# Mutating a nanobody against an Imm32 family immunity protein

A protein surface that mixes acidic side chains, histidines, exposed backbone and small hydrophobic patches poses an awkward problem: a binder must cover the nonpolar parts while replacing the water it strips from the polar ones. The site studied here, on an Imm32 family immunity protein from Pseudomonadota, was of this kind, and the binder was a 117-residue nanobody.

Target sequence: MSEAAYEPKGENLATMIKLPSFAATATQVDCDESITLDELTLFATPETFRALGLFFINAALDLDLHSKDHIHLQDSIENFSTDEHCDIILVNKKIVTAN

Starting nanobody: QVQLQESGGGLVQAGGSLRLSCKASGIIVSLAEMTWYRQAPGKERELVALIFSGGKALTVDSVKGRFTISRDNVQNTVYLEMNNLKPEDTAVYYCNARVSRTGVEYWGQGTQVTVSS

In silico complex, binder last:
Amino acid sequence: MSEAAYEPKGENLATMIKLPSFAATATQVDCDESITLDELTLFATPETFRALGLFFINAALDLDLHSKDHIHLQDSIENFSTDEHCDIILVNKKIVTAN
Amino acid sequence: QVQLQESGGGLVQAGGSLRLSCKASGIIVSLAEMTWYRQAPGKERELVALIFSGGKALTVDSVKGRFTISRDNVQNTVYLEMNNLKPEDTAVYYCNARVSRTGVEYWGQGTQVTVSS
């Protein structure tokens, strides 16, 4: 358990996080092939990033508590549209294996 | 008008193999997330394998290395190849399609798989 205090100098809100390995792929609407990504760029406002952060936190909890295999952002957005939004699918590597 | 028709179930001895098919009409399987679920008596329905519209496939760890999902876009059909079957694989297997553009889901009627020891 780390007791290190976060002590920002000025307005430093960033913290270092430890991440196990993960992978990302992308698929375009109406395409039947995906590509593996090394880099993902999201263009949105800080409000949108806060909402996505809540989605990630809640989805992680749901994946654990209910042993779900995957969760779609599409299902959490009121009025989802491929013109306005990009679906994000979180796959639970604890219970499924990518082929 | 969307229809998912499963076939290929039946009775098989432990260690045997079966191939399930899910033929779709009214949707295009390559533009959907196609999933095989199963439900044994007294248990909740569980995901077995899925193939995303982009072609990436996932299997649950309990069937890893034994079951393979695939699709044939010309025949508009999704398959579940099941090898080294065990009595605990006994269940009704259901095909599900989630249209990627809308998130709308459709279900087949299911096909029974029974594995005897």
């Amino acid at each position: 358990m780390s007791e290190a205090a976060y002590e920002p100098k000025g307005e430093n809100l960033a913290t270092m996080i430890k991440l196990p390995s993960f992978a990302a792929t992308a698929t375009q609407v109406d395409c039947d092939e995906s590509i593996t990504l090394d880099e993902l760029t999201l263009f949105a406002t800080p409000e949108t990033f806060r909402a996505l952060g809540l989605f990630f936190i809640n989805a992680a909890l749901d994946l654990d508590l209910h042993s779900k295999d995957h969760i779609h952002l599409q299902d959490s957005i009121e009025n989802f549209s491929t013109d306005e939004h990009c679906d994000i699918i979180l796959v639970n590597k604890k219970i499924v294996t990518a082929n | 008008q969307v229809q998912l028709q499963e076939s290929g179930g039946g009775l098989v001895q432990a260690g045997g193999s079966l191939r399930l098919s899910c033929k779709a009409s009214g949707i295009i399987v390559s533009l959907a997330e196609m999933t095989w679920y199963r439900q044994a008596p007294g248990k909740e329905r569980e995901l077995v394998a899925l193939i995303f519209s982009g072609g990436k496939a996932l299997t649950v760890d309990s069937v890893k290395g034994r079951f393979t999902i695939s699709r044939d876009n010309v025949q508009n059909t999704v398959y579940l190849e099941m090898n080294n079957l065990k009595p605990e694989d006994t269940a009704v297997y259901y095909c599900n399609a989630r249209v990627s553009r809308t998130g709308v889901e459709y279900w087949g009627q299911g096909t029974q798989v029974t594995v005897s020891s």

Residues are numbered sequentially along each chain, not by an antibody scheme. All structures, and all verdicts on whether binding rose, fell or held, came from computation rather than measurement.

At the start, the nanobody's CDR1 loop met target Asp30, His70 and His72. CDR2 covered target Ile89 and Val91 and paired with the backbone of Ser34, Thr97 and Asn99, while CDR3 reached target Asp30, His72, Gln74 and Asp75. Each design carried mutations to the baseline, the best nanobody so far.

## Ser100 to Leu

Changing Ser100 to Leu in CDR3 was predicted to impair binding. Its hydrogen bond to target Gln74 used the backbone and survived, but leucine added no contact. Elsewhere, binder Arg71 lost its bond to the backbone of target Asp32, for no evident reason.

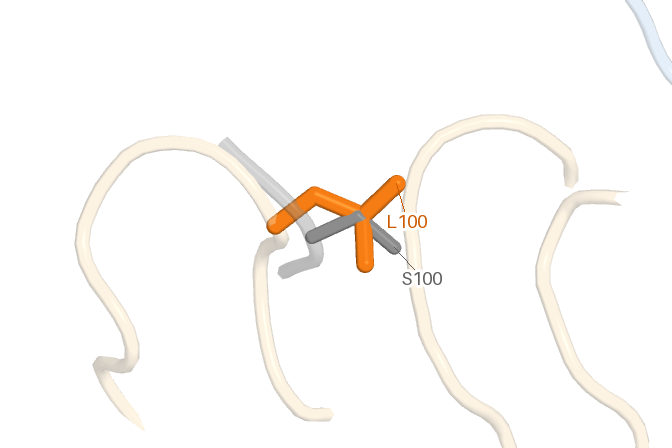
Ser100 to Leu, with the old side chain gray and the new one orange; target residues, blue in the close-ups, are too distant to appear here. Only one of the repeated predictions is pictured each time, with dashes for its possible hydrogen bonds; the description keeps to bonds found in a majority of the models.

## Leu50 to Asn, Ser53 to Phe and Thr102 to Asn

This combination ranked far worse, and no reliable complex emerged. The original residues had only grazed the target: Leu50 at His70, Ser53 at Thr27, Cys31 and Asp32, and Thr102 at Gln74. No single mutation could be blamed.

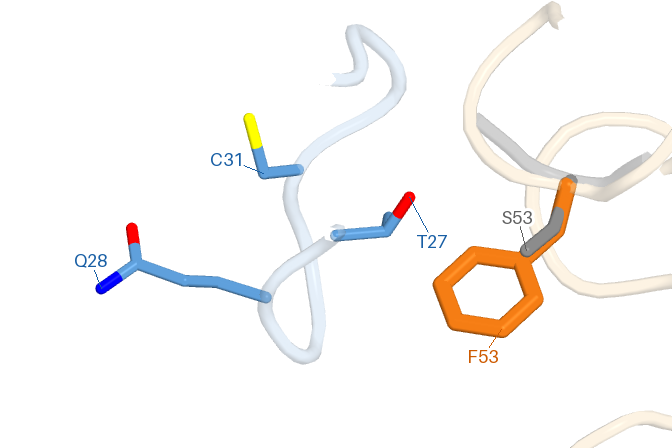
Ser53 to Phe, with target Thr27, Gln28 and Cys31.

## Ser53 to Arg, Leu58 to Val and Arg101 to Lys

Together these mutations were predicted to improve binding, and all entered the baseline. In CDR2, Arg53 reached further than serine, lying against target Thr27 and hydrogen bonding to the backbone of Gln28 and Cys31. Val58 kept leucine's contact with target Val96 but traded Val91 and Ala98 for Thr97. In CDR3, Lys101 preserved the salt bridge to target Asp30 and added a backbone bond to Gln74. Arginine suits a loop with exposed carbonyls, although its share of the gain was not isolated.

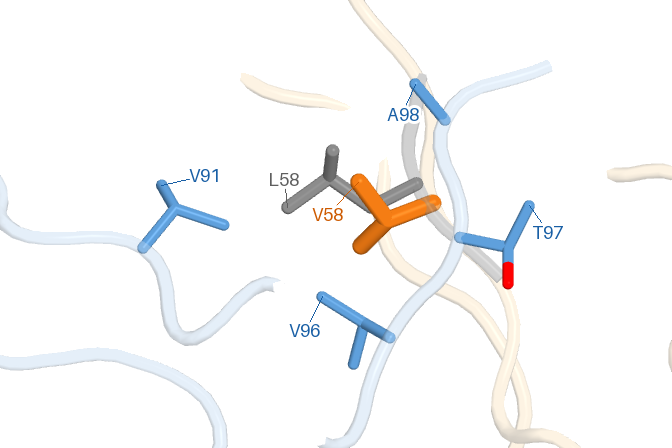
Leu58 to Val, with target Val91, Val96, Thr97 and Ala98.

## Phe52 to Thr, Ala57 to Gln and Arg98 to Tyr

The resulting design was predicted to bind much worse and could not be placed with confidence. It gave up the Phe52 ring, which had covered target His70, Ile89 and Val91, and the Arg98 charge, which had paired with target Asp75. Ala57 had bonded backbone to backbone with target Asn99. Either the ring or the charge might have been the costly loss.

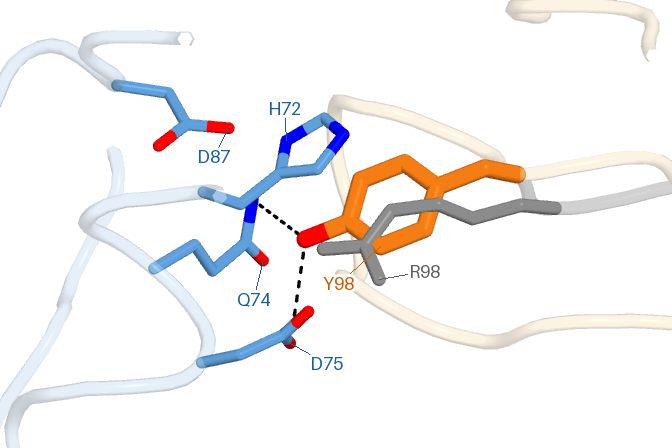
Arg98 to Tyr, with target His72, Gln74, Asp75 and Asp87.

## Arg98 to Thr

Alone, Arg98 to Thr was predicted to be very harmful, leaving no credible binding mode. Arginine had rested against target His72, hydrogen bonded to Gln74 and formed a salt bridge with Asp75. Short, neutral threonine presumably could not span this group.

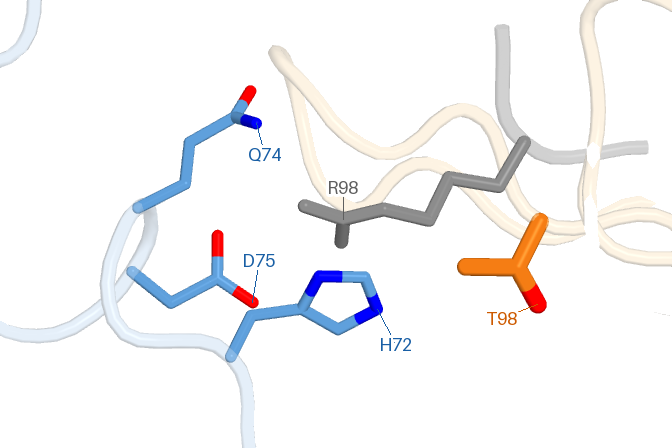
Arg98 to Thr, with target His72, Gln74 and Asp75.

## Glu33 to Ser, Arg53 to Asn and Ala57 to Leu

These mutations ranked worse. Ser33 lacked the reach of glutamate, and the hydrogen bonds to target His70 and His72 disappeared. Asn53 still bonded to the target backbone but left Thr27, while Leu57 retained only the backbone pairing with target Asn99. Losing the histidine bonds was a plausible, unproven cause.

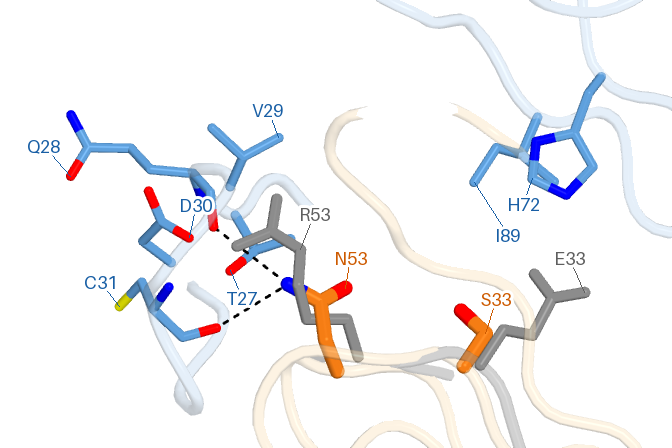
Arg53 to Asn and Glu33 to Ser, with target residues including Thr27, Gln28, Cys31 and His72.

## Lys56 to Leu, Val58 to Glu and Arg98 to Tyr

This set was predicted to impair binding severely, and its placement was uncertain. Lys56 had merely brushed target Ser34. The other mutations put a charge beside target Val96 and Thr97 and removed the partner of target Asp75, so there was more than one suspect.

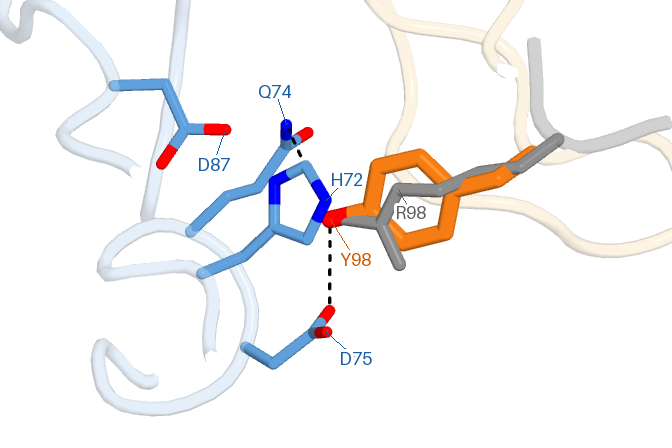
Arg98 to Tyr, with target His72, Gln74, Asp75 and Asp87.

## Leu31 to Phe, Thr59 to Lys and Ser100 to Ala

Predicted binding was essentially unchanged by this trio, which was not kept. Phe31 leaned on target Asp30 as leucine had, and Ala100 preserved the backbone bond to target Gln74. Lys59 stayed paired with target Thr97 and also reached Asn99, touching it and bonding to its backbone, without net benefit.

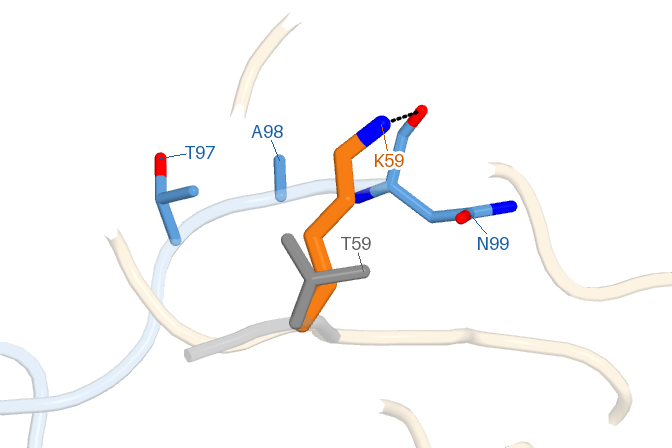
Thr59 to Lys, with target Thr97, Ala98 and Asn99.

## Val58 to Glu

By itself, Val58 to Glu ranked far worse and gave no dependable complex. Valine had nestled against target Val96 and Thr97, where a carboxylate would probably lose water without finding a countercharge. This mutation could alone have accounted for the poor result of the earlier combination containing it.

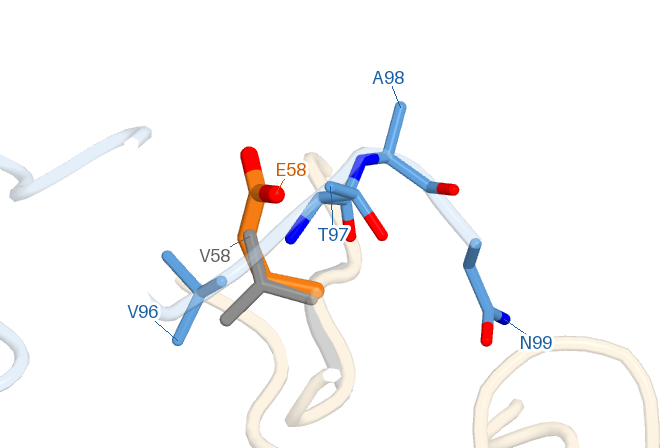
Val58 to Glu, with target Val96, Thr97, Ala98 and Asn99.

## Ser30 to Val

In CDR1, Ser30 to Val was predicted to be harmless, though no improvement. Both side chains touched target Asp32, suggesting that the hydroxyl was dispensable, and binder Asn73 lost its bond to that aspartate without apparent cost.

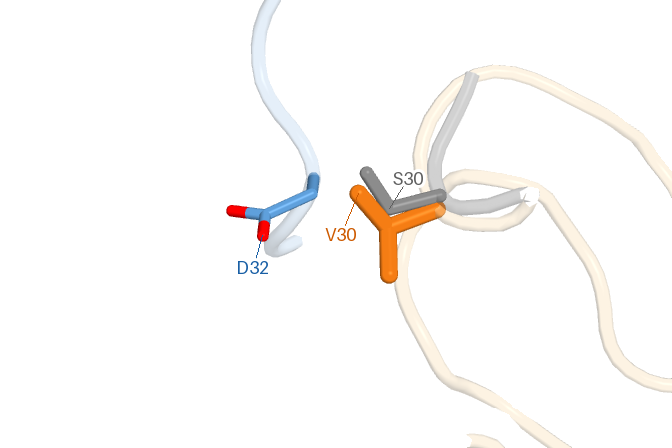
Ser30 to Val, with target Asp32.

## Gly103 to Asn

With Gly103 changed to Asn, the nanobody was predicted to bind worse. Asparagine made fuller contact with target Gln74, but binder Glu33 no longer lay against target His70. The contacts did not clearly explain the result; CDR3 may have needed the flexibility of glycine.

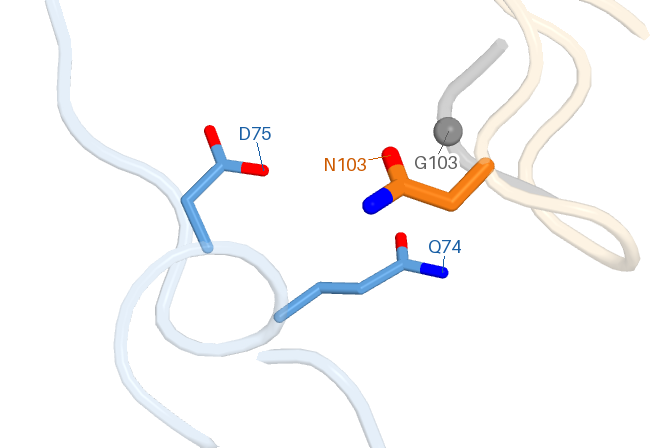
Gly103 to Asn, with target Gln74 and Asp75.

## Val58 to Gln, Arg98 to Tyr and Lys101 to Arg

This design ranked worse, although it retained a modelled interface. Gln58 kept the contacts with target Val96 and Thr97 and bonded to the Ala98 backbone, suggesting that charge, more than size, had been glutamate's problem. Tyr98 reached target His72, Gln74 and Asp75, but with a hydrogen bond in place of the salt bridge. Arg101 lost the salt bridge to target Asp30 and the bond to Gln74. Weaker charge pairing may have caused the decline.

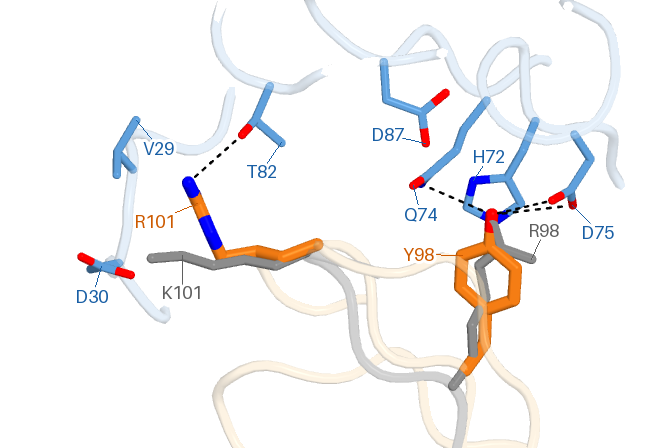
Arg98 to Tyr and Lys101 to Arg, with target residues including Asp30, His72, Gln74 and Asp75.

## Leu50 to Ser

Shortening Leu50 to Ser was predicted to be harmful. In the baseline, leucine rested against target His70, which serine scarcely reached. Hydrophobic bulk at this CDR2 position probably supported the interface.

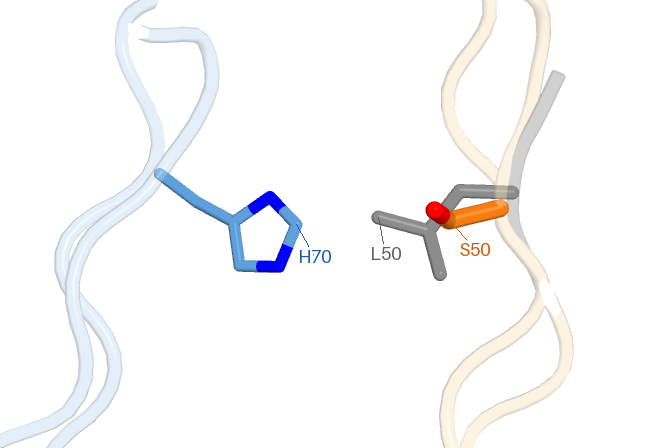
Leu50 to Ser, with target His70.

## Leu31 to Thr

Leu31 to Thr ranked level with the baseline and was not adopted. Threonine lost the contact with target Asp30, implying that a nonpolar side chain against this acidic residue had contributed little.

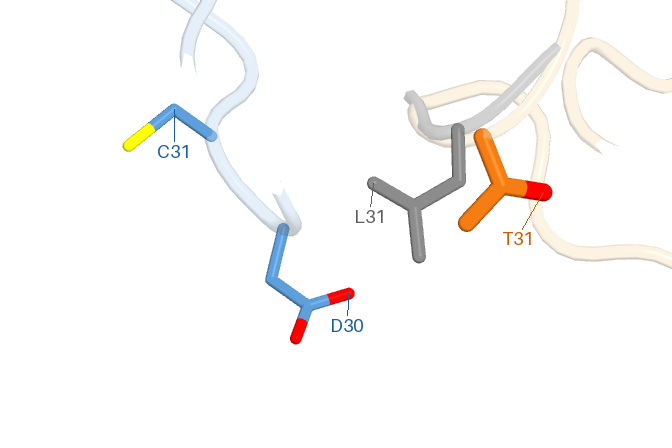
Leu31 to Thr, with target Asp30 and Cys31.

## Thr59 to Phe

Thr59 to Phe was predicted to be helpful and joined the baseline. The backbone pairing with target Thr97 persisted, and the ring now lay against Asn99, although binder Ala57 lost its backbone bond to that residue. Lysine had also reached target Asn99, in a design with no net gain, so the broad aromatic face may have mattered.

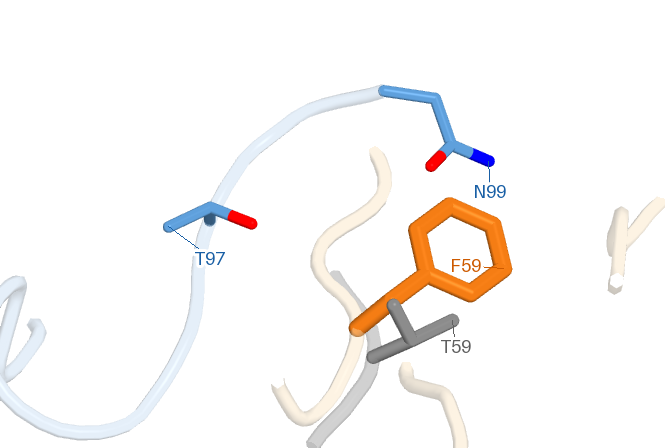
Thr59 to Phe, with target Thr97 and Asn99.

## Gly54 to Arg, Phe59 to Gln and Gly103 to Gln

These mutations were predicted to impair binding greatly, with no convincing complex. Gly54 had hydrogen bonded to target Ser34 through its backbone, a close approach that a side chain might obstruct. The design also removed the ring beside target Asn99 and the glycine near target Gln74, so the cause remained open.

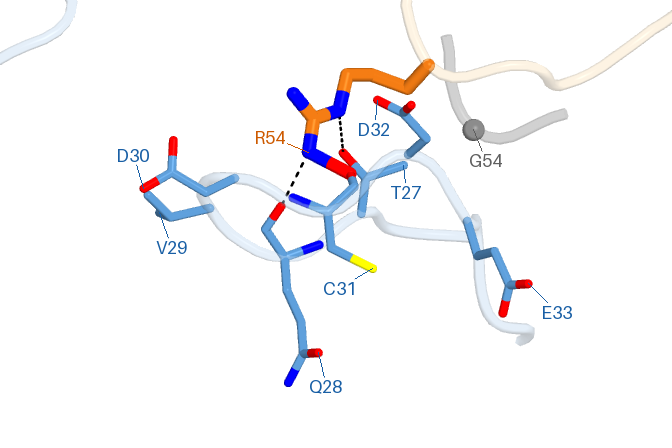
Gly54 to Arg, with the target segment from Thr27 to Glu33.

## Ser30 to Asp, Gly54 to Leu and Lys101 to Arg

The ranking was far worse for this combination, and the binding mode was unresolved. Asp30 of the binder placed a like charge where serine had touched target Asp32, and Leu54 added bulk near target Ser34. Arg101 kept the charge that had paired with target Asp30. Repulsion and crowding were both possible.

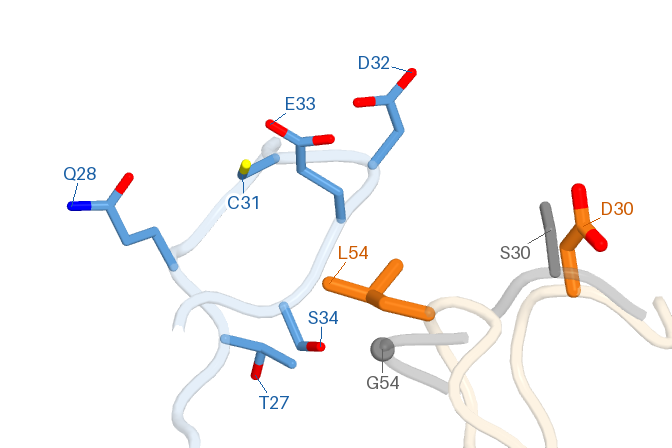
Gly54 to Leu and Ser30 to Asp, with target residues including Asp32, Glu33 and Ser34.

## Leu50 to Ile

Leu50 to Ile was predicted to bind better and became the baseline. Isoleucine itself only skimmed target Asp69 and His70, but binder Phe52 settled against His70, and binder Lys64 hydrogen bonded to target Thr97 and the Ala98 backbone. The gain seemed indirect, perhaps because a branched side chain, still hydrophobic unlike serine, positioned its neighbours better.

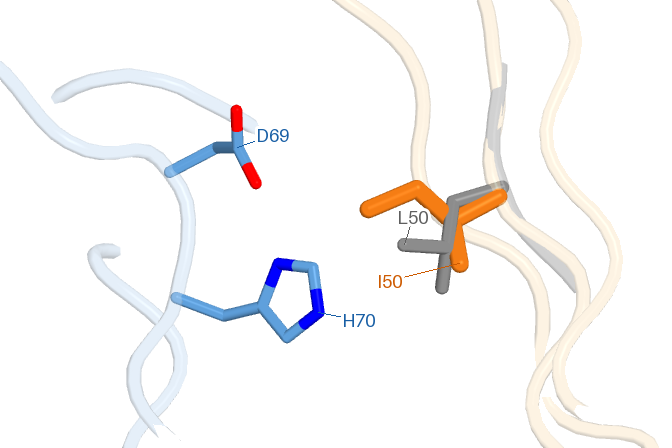
Leu50 to Ile, with target Asp69 and His70.

## Lys56 to Leu

Lys56 to Leu made no appreciable difference to predicted binding and was not retained. Lysine had been marginally in contact with target Thr25 and Ser34, and leucine was equally peripheral beside target Ala98.

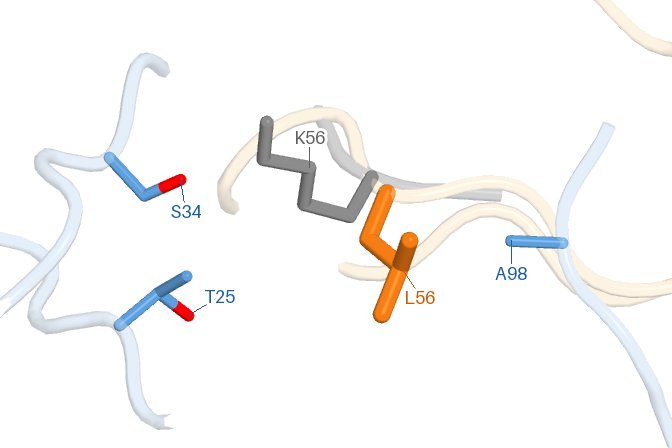
Lys56 to Leu, with target Thr25, Ser34 and Ala98.

## The final nanobody and the needs of the site

The best design carried Leu50 to Ile, Ser53 to Arg, Leu58 to Val, Thr59 to Phe and Arg101 to Lys. It was predicted to bind far better than the starting nanobody, with moderate confidence in the modelled interface.

Final nanobody: QVQLQESGGGLVQAGGSLRLSCKASGIIVSLAEMTWYRQAPGKERELVAIIFRGGKAVFVDSVKGRFTISRDNVQNTVYLEMNNLKPEDTAVYYCNARVSKTGVEYWGQGTQVTVSS

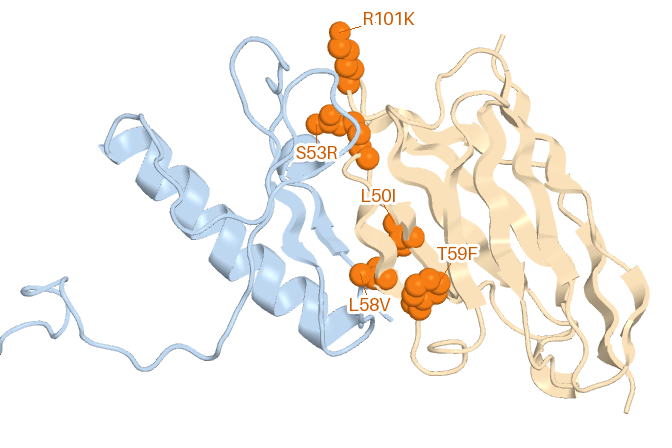
The final complex, with the target pale blue, the binder pale orange and the side chains that differ from the start as orange spheres.

The predictions favored a long, positive side chain at binder position 98, spanning target His72, Gln74 and Asp75. In CDR2 they favored a branched hydrophobe at 50, an uncharged residue such as valine at 58 beside target Val96, and an aromatic ring at 59 against target Asn99. Less certainly, because they were changed only in combinations, they favored binder Glu33 at the target histidines, Phe52 over target Ile89 and Val91, Arg53 and Gly54 along the target's acidic loop, and Lys101 near target Gln74.

Binder positions 30, 31 and 56 tolerated some substitution. The predictions argued against shortening Arg98, placing an acid at 58, putting serine at 50, or enlarging CDR3 with leucine at 100 or asparagine at 103.